Designing a minibinder against a UbiC-associated domain

A loop methionine, beside a patch of phenylalanine and isoleucine side chains, marks this site on the UbiC transcription regulator-associated domain-containing protein of Rhodovulum sulfidophilum. All structures and binding outcomes here are predictions, with no measurements behind them.

Target: MLREIAPPPGPVAARLHLSGGETMLHVQSLHLADGAPHMFEDRWIVVDTVPAITGADLTRLSPNEWLVRESPYTHGTMEFQAVAAGAAAGPLACAPTDPVLSILRITWMHEAAITHVQEYFTPAFRMGLEL

Starting binder, 94 residues: GRLSPEQQMLIRMAELLLRKVEESADSDDESVAEFLELLSERLKEAEERLREIEESEDGDGDDEGEEEIEEVMRQVAMVFMNLLDLYMRHFPSR

Predicted starting complex, target first:
Amino acid sequence: MLREIAPPPGPVAARLHLSGGETMLHVQSLHLADGAPHMFEDRWIVVDTVPAITGADLTRLSPNEWLVRESPYTHGTMEFQAVAAGAAAGPLACAPTDPVLSILRITWMHEAAITHVQEYFTPAFRMGLEL
Amino acid sequence: GRLSPEQQMLIRMAELLLRKVEESADSDDESVAEFLELLSERLKEAEERLREIEESEDGDGDDEGEEEIEEVMRQVAMVFMNLLDLYMRHFPSR
Repeated sequence: MLREIAPPPGPVAARLHLSGGETMLHVQSLHLADGAPHMFEDRWIVVDTVPAITGADLTRLSPNEWLVRESPYTHGTMEFQAVAAGAAAGPLACAPTDPVLSILRITWMHEAAITHVQEYFTPAFRMGLEL
Repeated sequence: GRLSPEQQMLIRMAELLLRKVEESADSDDESVAEFLELLSERLKEAEERLREIEESEDGDGDDEGEEEIEEVMRQVAMVFMNLLDLYMRHFPSR
């Protein structure tokens, strides 16, 4: 798991409507299924909105679980997209040009951004629900 | 009902996903079980609130009722999003 304080990429800052100078926590995680890569998570958390996150043990609770428990939110967005694996290819053990399902999730407390997470699943991933 | 077909489908999807995750979460991890319980309670609260809104109808499809329905539906969407994340992280080969 990568965990660092860093400035966000421009696209992340734009999507979160950040004005600049915000302190951001960058967390990257690789999730395994049966010992093989399953999903790569690239998450940015706005520390100014969620200052308690700096003291959180994110090895015991996933960042998402911690945030849902500890950070009130009012709304969010979830976008599903097929993308090239790109930089996620290394962690996922696939080719950068492989198409993968990617999910972008953003959550807010009113106008204050909480988090921006991009998830990348392996090329073989599928999920179905019976309706 | 006052709910659009899309809103009704989201509620049903959240309910089905909750059931699927509950079937898969055979108490292997206390943290997962506690998180699942939290999400279940939030869905139940949202459904109860929607029922209350429908039962308290003022006889017009007023803007206040529609705005409250949208707010509650955002809560359902958040529960669905978190259930999906929980499932995809922990039960991918089901």

Each variant is built on and compared with the reference, the best design so far. Replacements are in the binder, and the residues they touch belong to the target.

Q: In the binder's third helix, M81 rests on M78, while M88 sits among I103, F121, F125 and M127 and makes a backbone hydrogen bond to H38. Is my colleague right that M81->Q + M88->V binds more poorly?

A: Yes, weaker binding is predicted, and no reliable pose emerges. Valine may be too short for the hydrophobic pocket, though neither replacement is isolated.

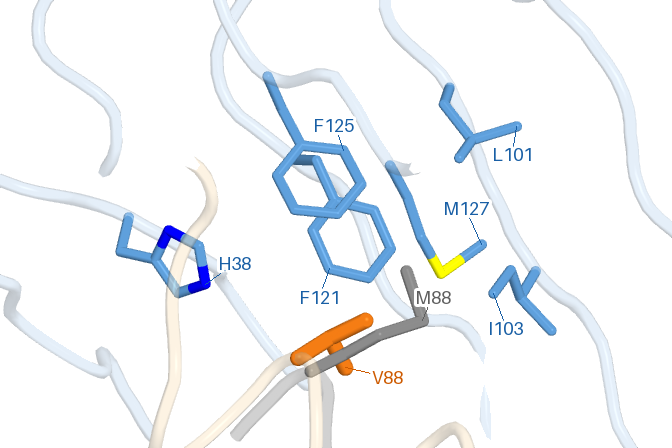
M88->V near target H38, I103, F121, F125 and M127, with the old side chain gray, the new orange and target residues blue. Throughout, dashed lines are the polar contacts of just the one model drawn; the discussion ignores those that don't recur across predictions.

Q: H90, in the third helix, has no lasting partner. True or false: H90->N favors binding.

A: False; predicted binding is unaffected. Asparagine finds no partner either.

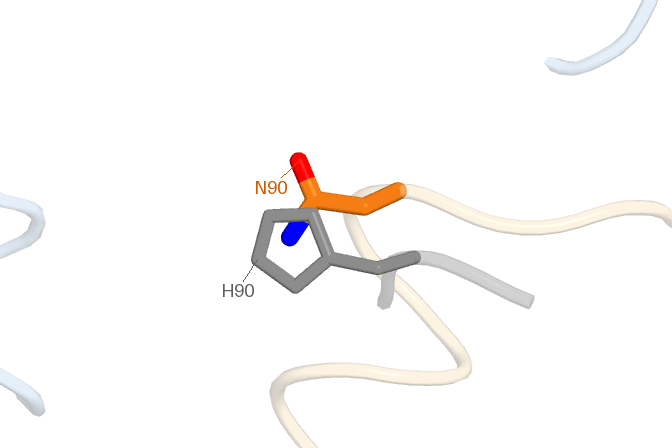
H90->N, with no target residue close enough to draw.

Q: R12 in the first helix grazes L131, and R74 in the third grazes T74 and H75. Could you tell me whether R12->S + R74->E hurts the interaction?

A: No, it is predicted to stay about the same. S12 makes no stable contact and E74 leans on H75, while binder L16, S31 and L84 each lose a contact. Both arginines seem peripheral.

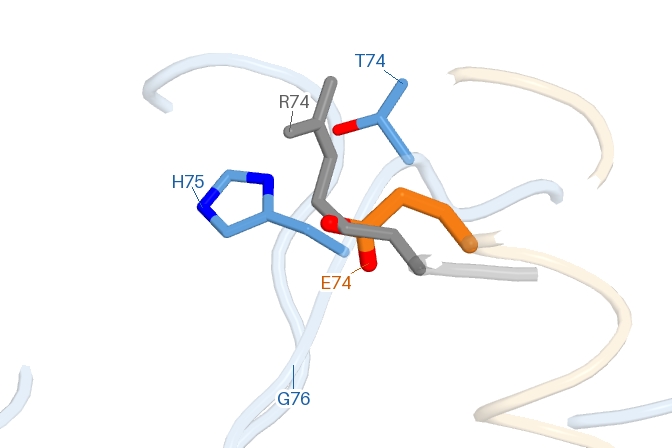
R74->E beside target T74, H75 and G76.

Q: In the third helix, N82 hydrogen-bonds to N64 and M88 fills the pocket. Is N82->W + M88->W likely to strengthen binding?

A: No, the prediction is far worse, with no trustworthy pose. Either bulky ring could crowd the interface, and tryptophan cannot reproduce asparagine's amide.

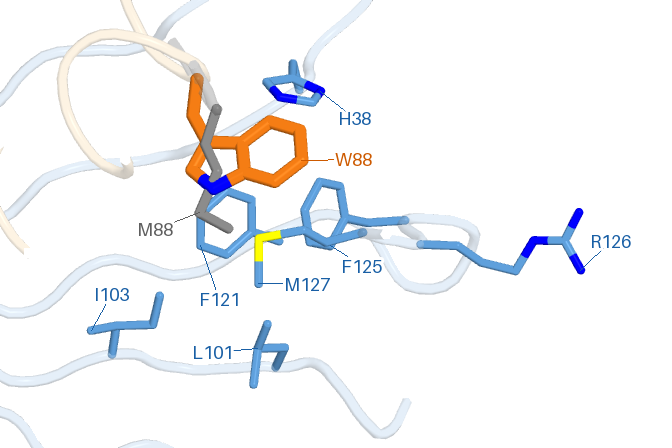
M88->W near target L101, I103, F121, F125 and M127.

Q: Further along that helix, D85 hydrogen-bonds to N64 and pairs with R105, close to the like-charged E119. R89 hydrogen-bonds to H31, lies against H31 and M39, and forms salt bridges with E41 and E119 near the positive R43 and R105. Should I expect a boost from D85->E + R89->K?

A: No, expect little change. E85 keeps its partners but also approaches E41. K89 retains only the packing, and binder N82 gains a hydrogen bond to Y73. The arginine's salt bridges may be worth little amid such mixed charges.

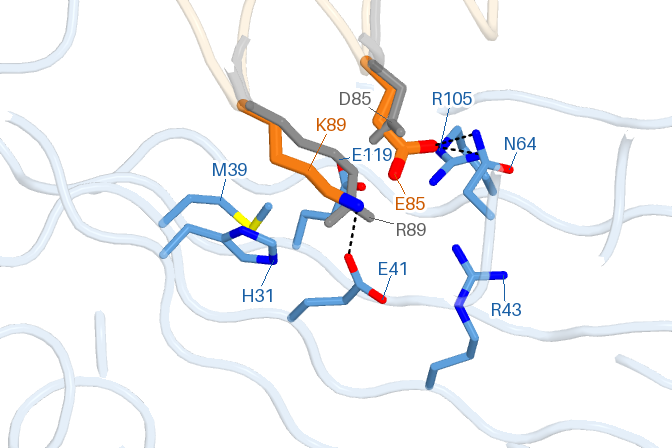
D85->E + R89->K among target H31, M39, E41, N64, R105 and E119.

Q: R74 only brushes the target, whereas R89 reaches past H31 and M39 into the charged cluster. My colleague thinks R74->A + R89->Y binds more poorly. Do you agree?

A: Yes, the prediction is worse and offers no dependable pose. A rigid ring may fit badly at 89, but the alanine could contribute.

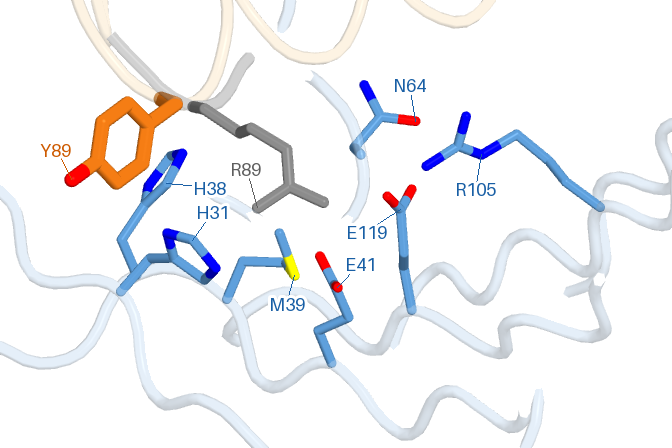
R89->Y near target H31, M39, E41 and R105.

Q: True or false: R89->V, which removes that arginine's hydrogen bond and both salt bridges, favors binding.

A: True, as modelled, and this becomes the reference. V89 still nestles against H31 and M39. A compact hydrophobic group probably preserves the useful packing without bringing positive charge near R43 and R105.

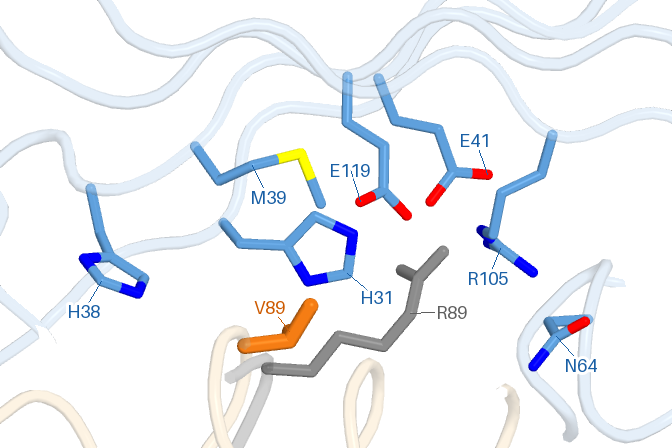
R89->V beside target H31, H38, M39 and E41.

Q: V89 rests on H31 and M39, and S93 in the binder's tail skims R126, M127 and G128. Would you mind saying whether V89->A + S93->N hurts?

A: Yes, it is predicted to. A89 scarcely reaches H31, and N93 has no lasting partner. Alanine is plausibly too small, although the tail replacement may share responsibility.

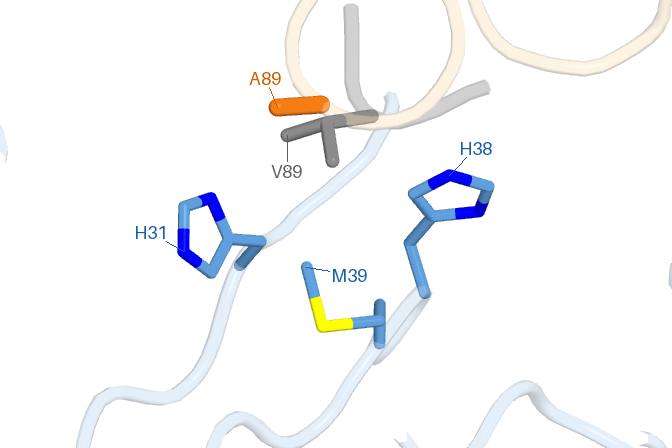
V89->A beside target H31, H38 and M39.

Q: M9 in the first helix has no regular partner, and S31 in the second lightly touches R60 and E65. Is M9->Q + S31->R likely to strengthen binding?

A: Yes, the prediction improves, and both enter the reference. Q9 remains unengaged, and R31 merely grazes T59, R60 and E65. Binder M78 gains G76 while V89 loses M39. These contacts do not explain the gain.

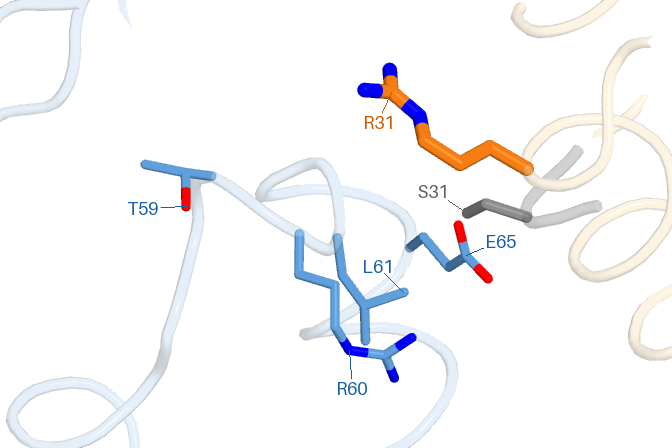
S31->R near target T59, R60, L61 and E65.

Q: R74 now lies against H75. Should I expect R74->Y to boost binding?

A: No, expect a decline. Y74 also meets H75, and binder V89 regains M39, but binder M78 loses G76. The larger ring might shift the helix, though the contacts leave the cause uncertain.

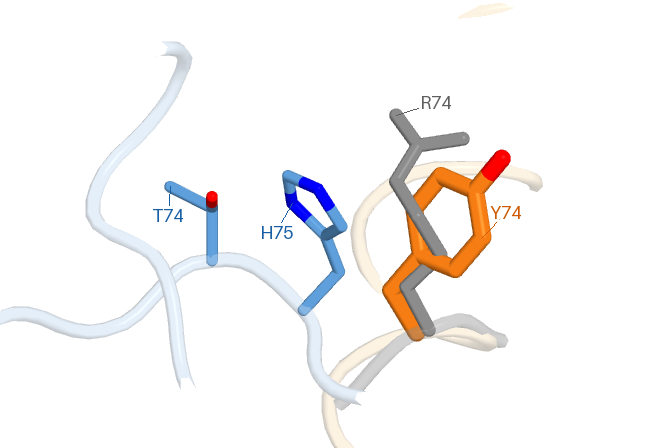
R74->Y beside target T74 and H75.

Q: The binder's E41, in its second helix, holds no target contact. Is it true, as my colleague believes, that E41->Q binds more poorly?

A: No, predicted binding is comparable. Q41 is also unengaged, and binder S93 loses R126 at little apparent cost.

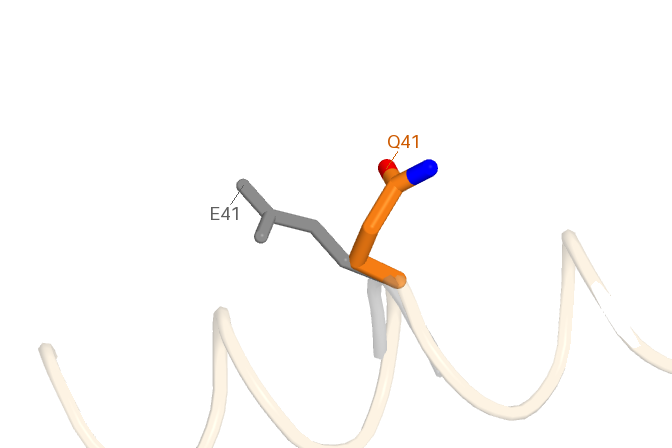
E41->Q, with no target residue within drawing range.

Q: L38 in the second helix leans on R69, and M88's pocket contacts now include F80. True or false: L38->M + M88->F favors binding.

A: False; predicted binding falls sharply. M38 adds V68 and F88 adds L101, yet binder M78, L84 and S93 lose G76, M127 and R126 respectively. The stiff ring may pry neighboring contacts apart, though M38 cannot be excluded. A fuller pocket need not mean a better fit.

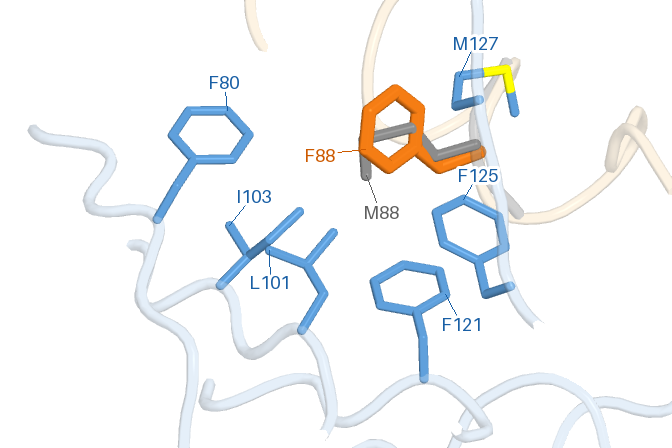
M88->F among target F80, L101, I103, F121, F125 and M127.

Q: R42 in the second helix hydrogen-bonds to Y73 and the backbone of V68, while M88 occupies the pocket. Could you let me know whether R42->D + M88->K does harm?

A: Yes, a large loss is predicted, with no credible pose. Aspartate cannot donate arginine's hydrogen bonds, and lysine brings charge to a greasy site. Either could suffice.

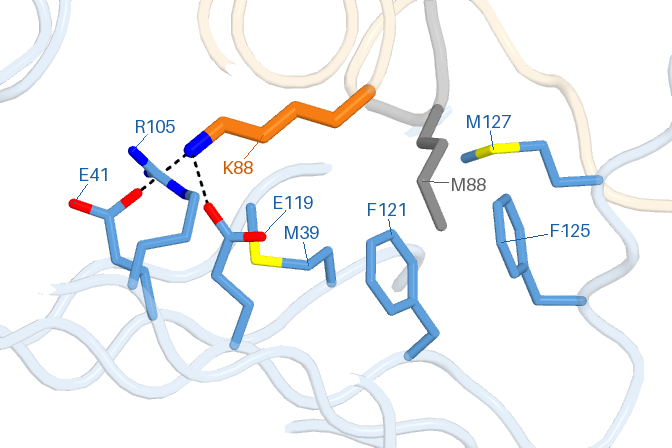
M88->K near target M39, E41, E119, F121, F125 and M127.

Q: R74 touches H75, and V89 touches H31 while its backbone bonds to H38. Is R74->H + V89->L likely to strengthen binding?

A: No, it is predicted to be neutral. H74 keeps H75, and L89 keeps valine's contacts and adds M39, while binder D85 stops packing against R105. Position 89 seems to accept either branched side chain.

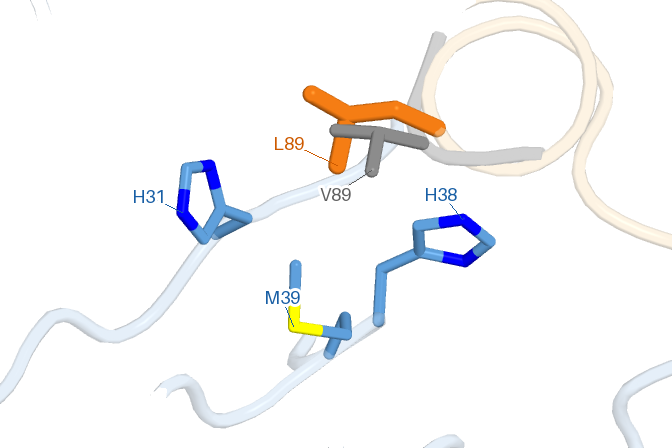
V89->L beside target H31, H38 and M39.

Q: E34 in the second helix has a backbone hydrogen bond with R69 but sits near the like-charged E65, and R74 rests on H75. Should I expect a boost from E34->K + R74->Y?

A: No, expect weaker binding. K34 only brushes E65 and R69, Y74 keeps H75, and binder M78 again loses G76. Tyrosine alone was already unfavorable, so the charge reversal's own effect is unclear.

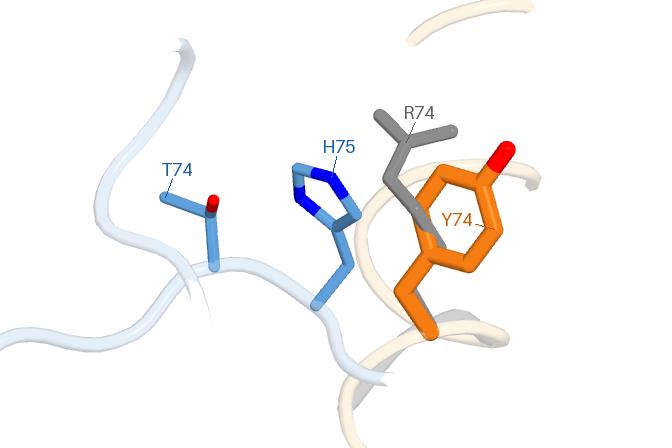
R74->Y next to target T74 and H75.

Q: M81 lies along G76, T77 and M78, and H90 has no settled partner. Is my colleague right that M81->Q + H90->Y binds more poorly?

A: No, stronger binding is predicted, making this the reference. Q81 hydrogen-bonds to the G76 backbone and still rests on M78, while Y90 grazes H31 and S62. Binder N82 gains a hydrogen bond to R105 as D85 loses its salt bridge there, and V89 regains M39. An amide plausibly suits the exposed strand backbone, though tyrosine may contribute. This also points toward M88->V as the trouble in the first variant.

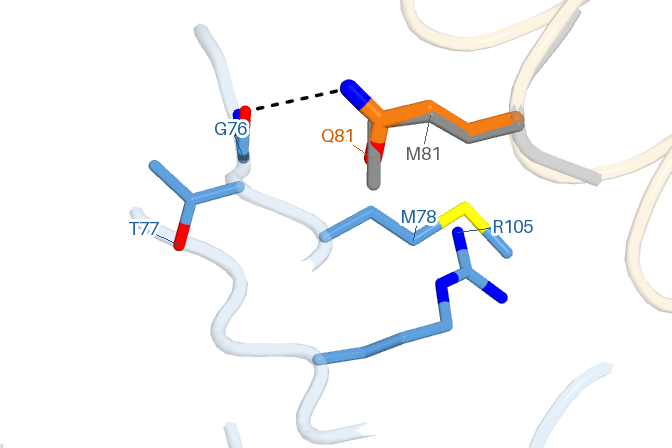
M81->Q beside target G76, T77, M78 and R105.

Q: P92, just beyond the third helix, rests on H38. True or false: P92->K favors binding.

A: False; it is predicted to weaken binding. K92 holds no contact, and binder K20 loses L129. Proline's rigid ring probably keeps the tail against the target.

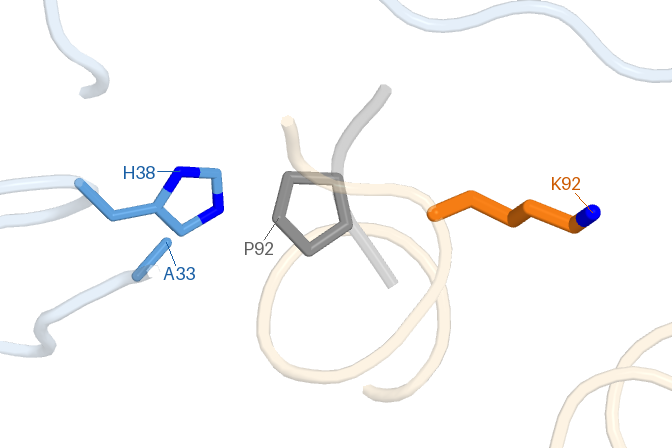
P92->K near target A33 and H38.

The best design carries M9->Q + S31->R + M81->Q + R89->V + H90->Y. It is predicted to bind far better than the start, with a confidently modelled interface.

Final binder: GRLSPEQQQLIRMAELLLRKVEESADSDDERVAEFLELLSERLKEAEERLREIEESEDGDGDDEGEEEIEEVMRQVAMVFQNLLDLYMVYFPSR

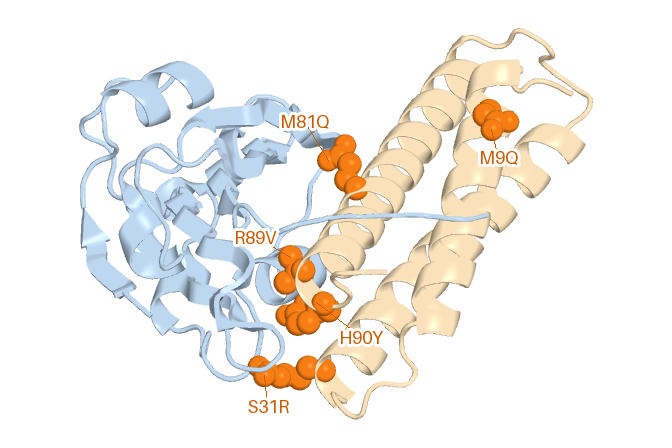
The final complex, with the target pale blue, the binder pale orange and side chains that differ from the start as orange spheres.

The predictions favor a flexible, hydrophobic methionine at binder position 88, in the target pocket of F80, I103, F121, F125 and M127. Every variant replacing it fares worse, although each carries a second replacement. They also favor valine or leucine at 89 against target H31 and M39, and proline at 92 against target H38.

Around that core, the best model uses amides at binder 81 and 82 to bond with the target's G76 backbone, N64 and R105. Binder R42 bonds to target V68 and Y73, while binder F35, M78, L84 and Y87 supply hydrophobic packing. The predictions argue against tyrosine at 74 and lysine at 92 and, less directly, against short, aromatic or charged residues at 88 and alanine or tyrosine at 89.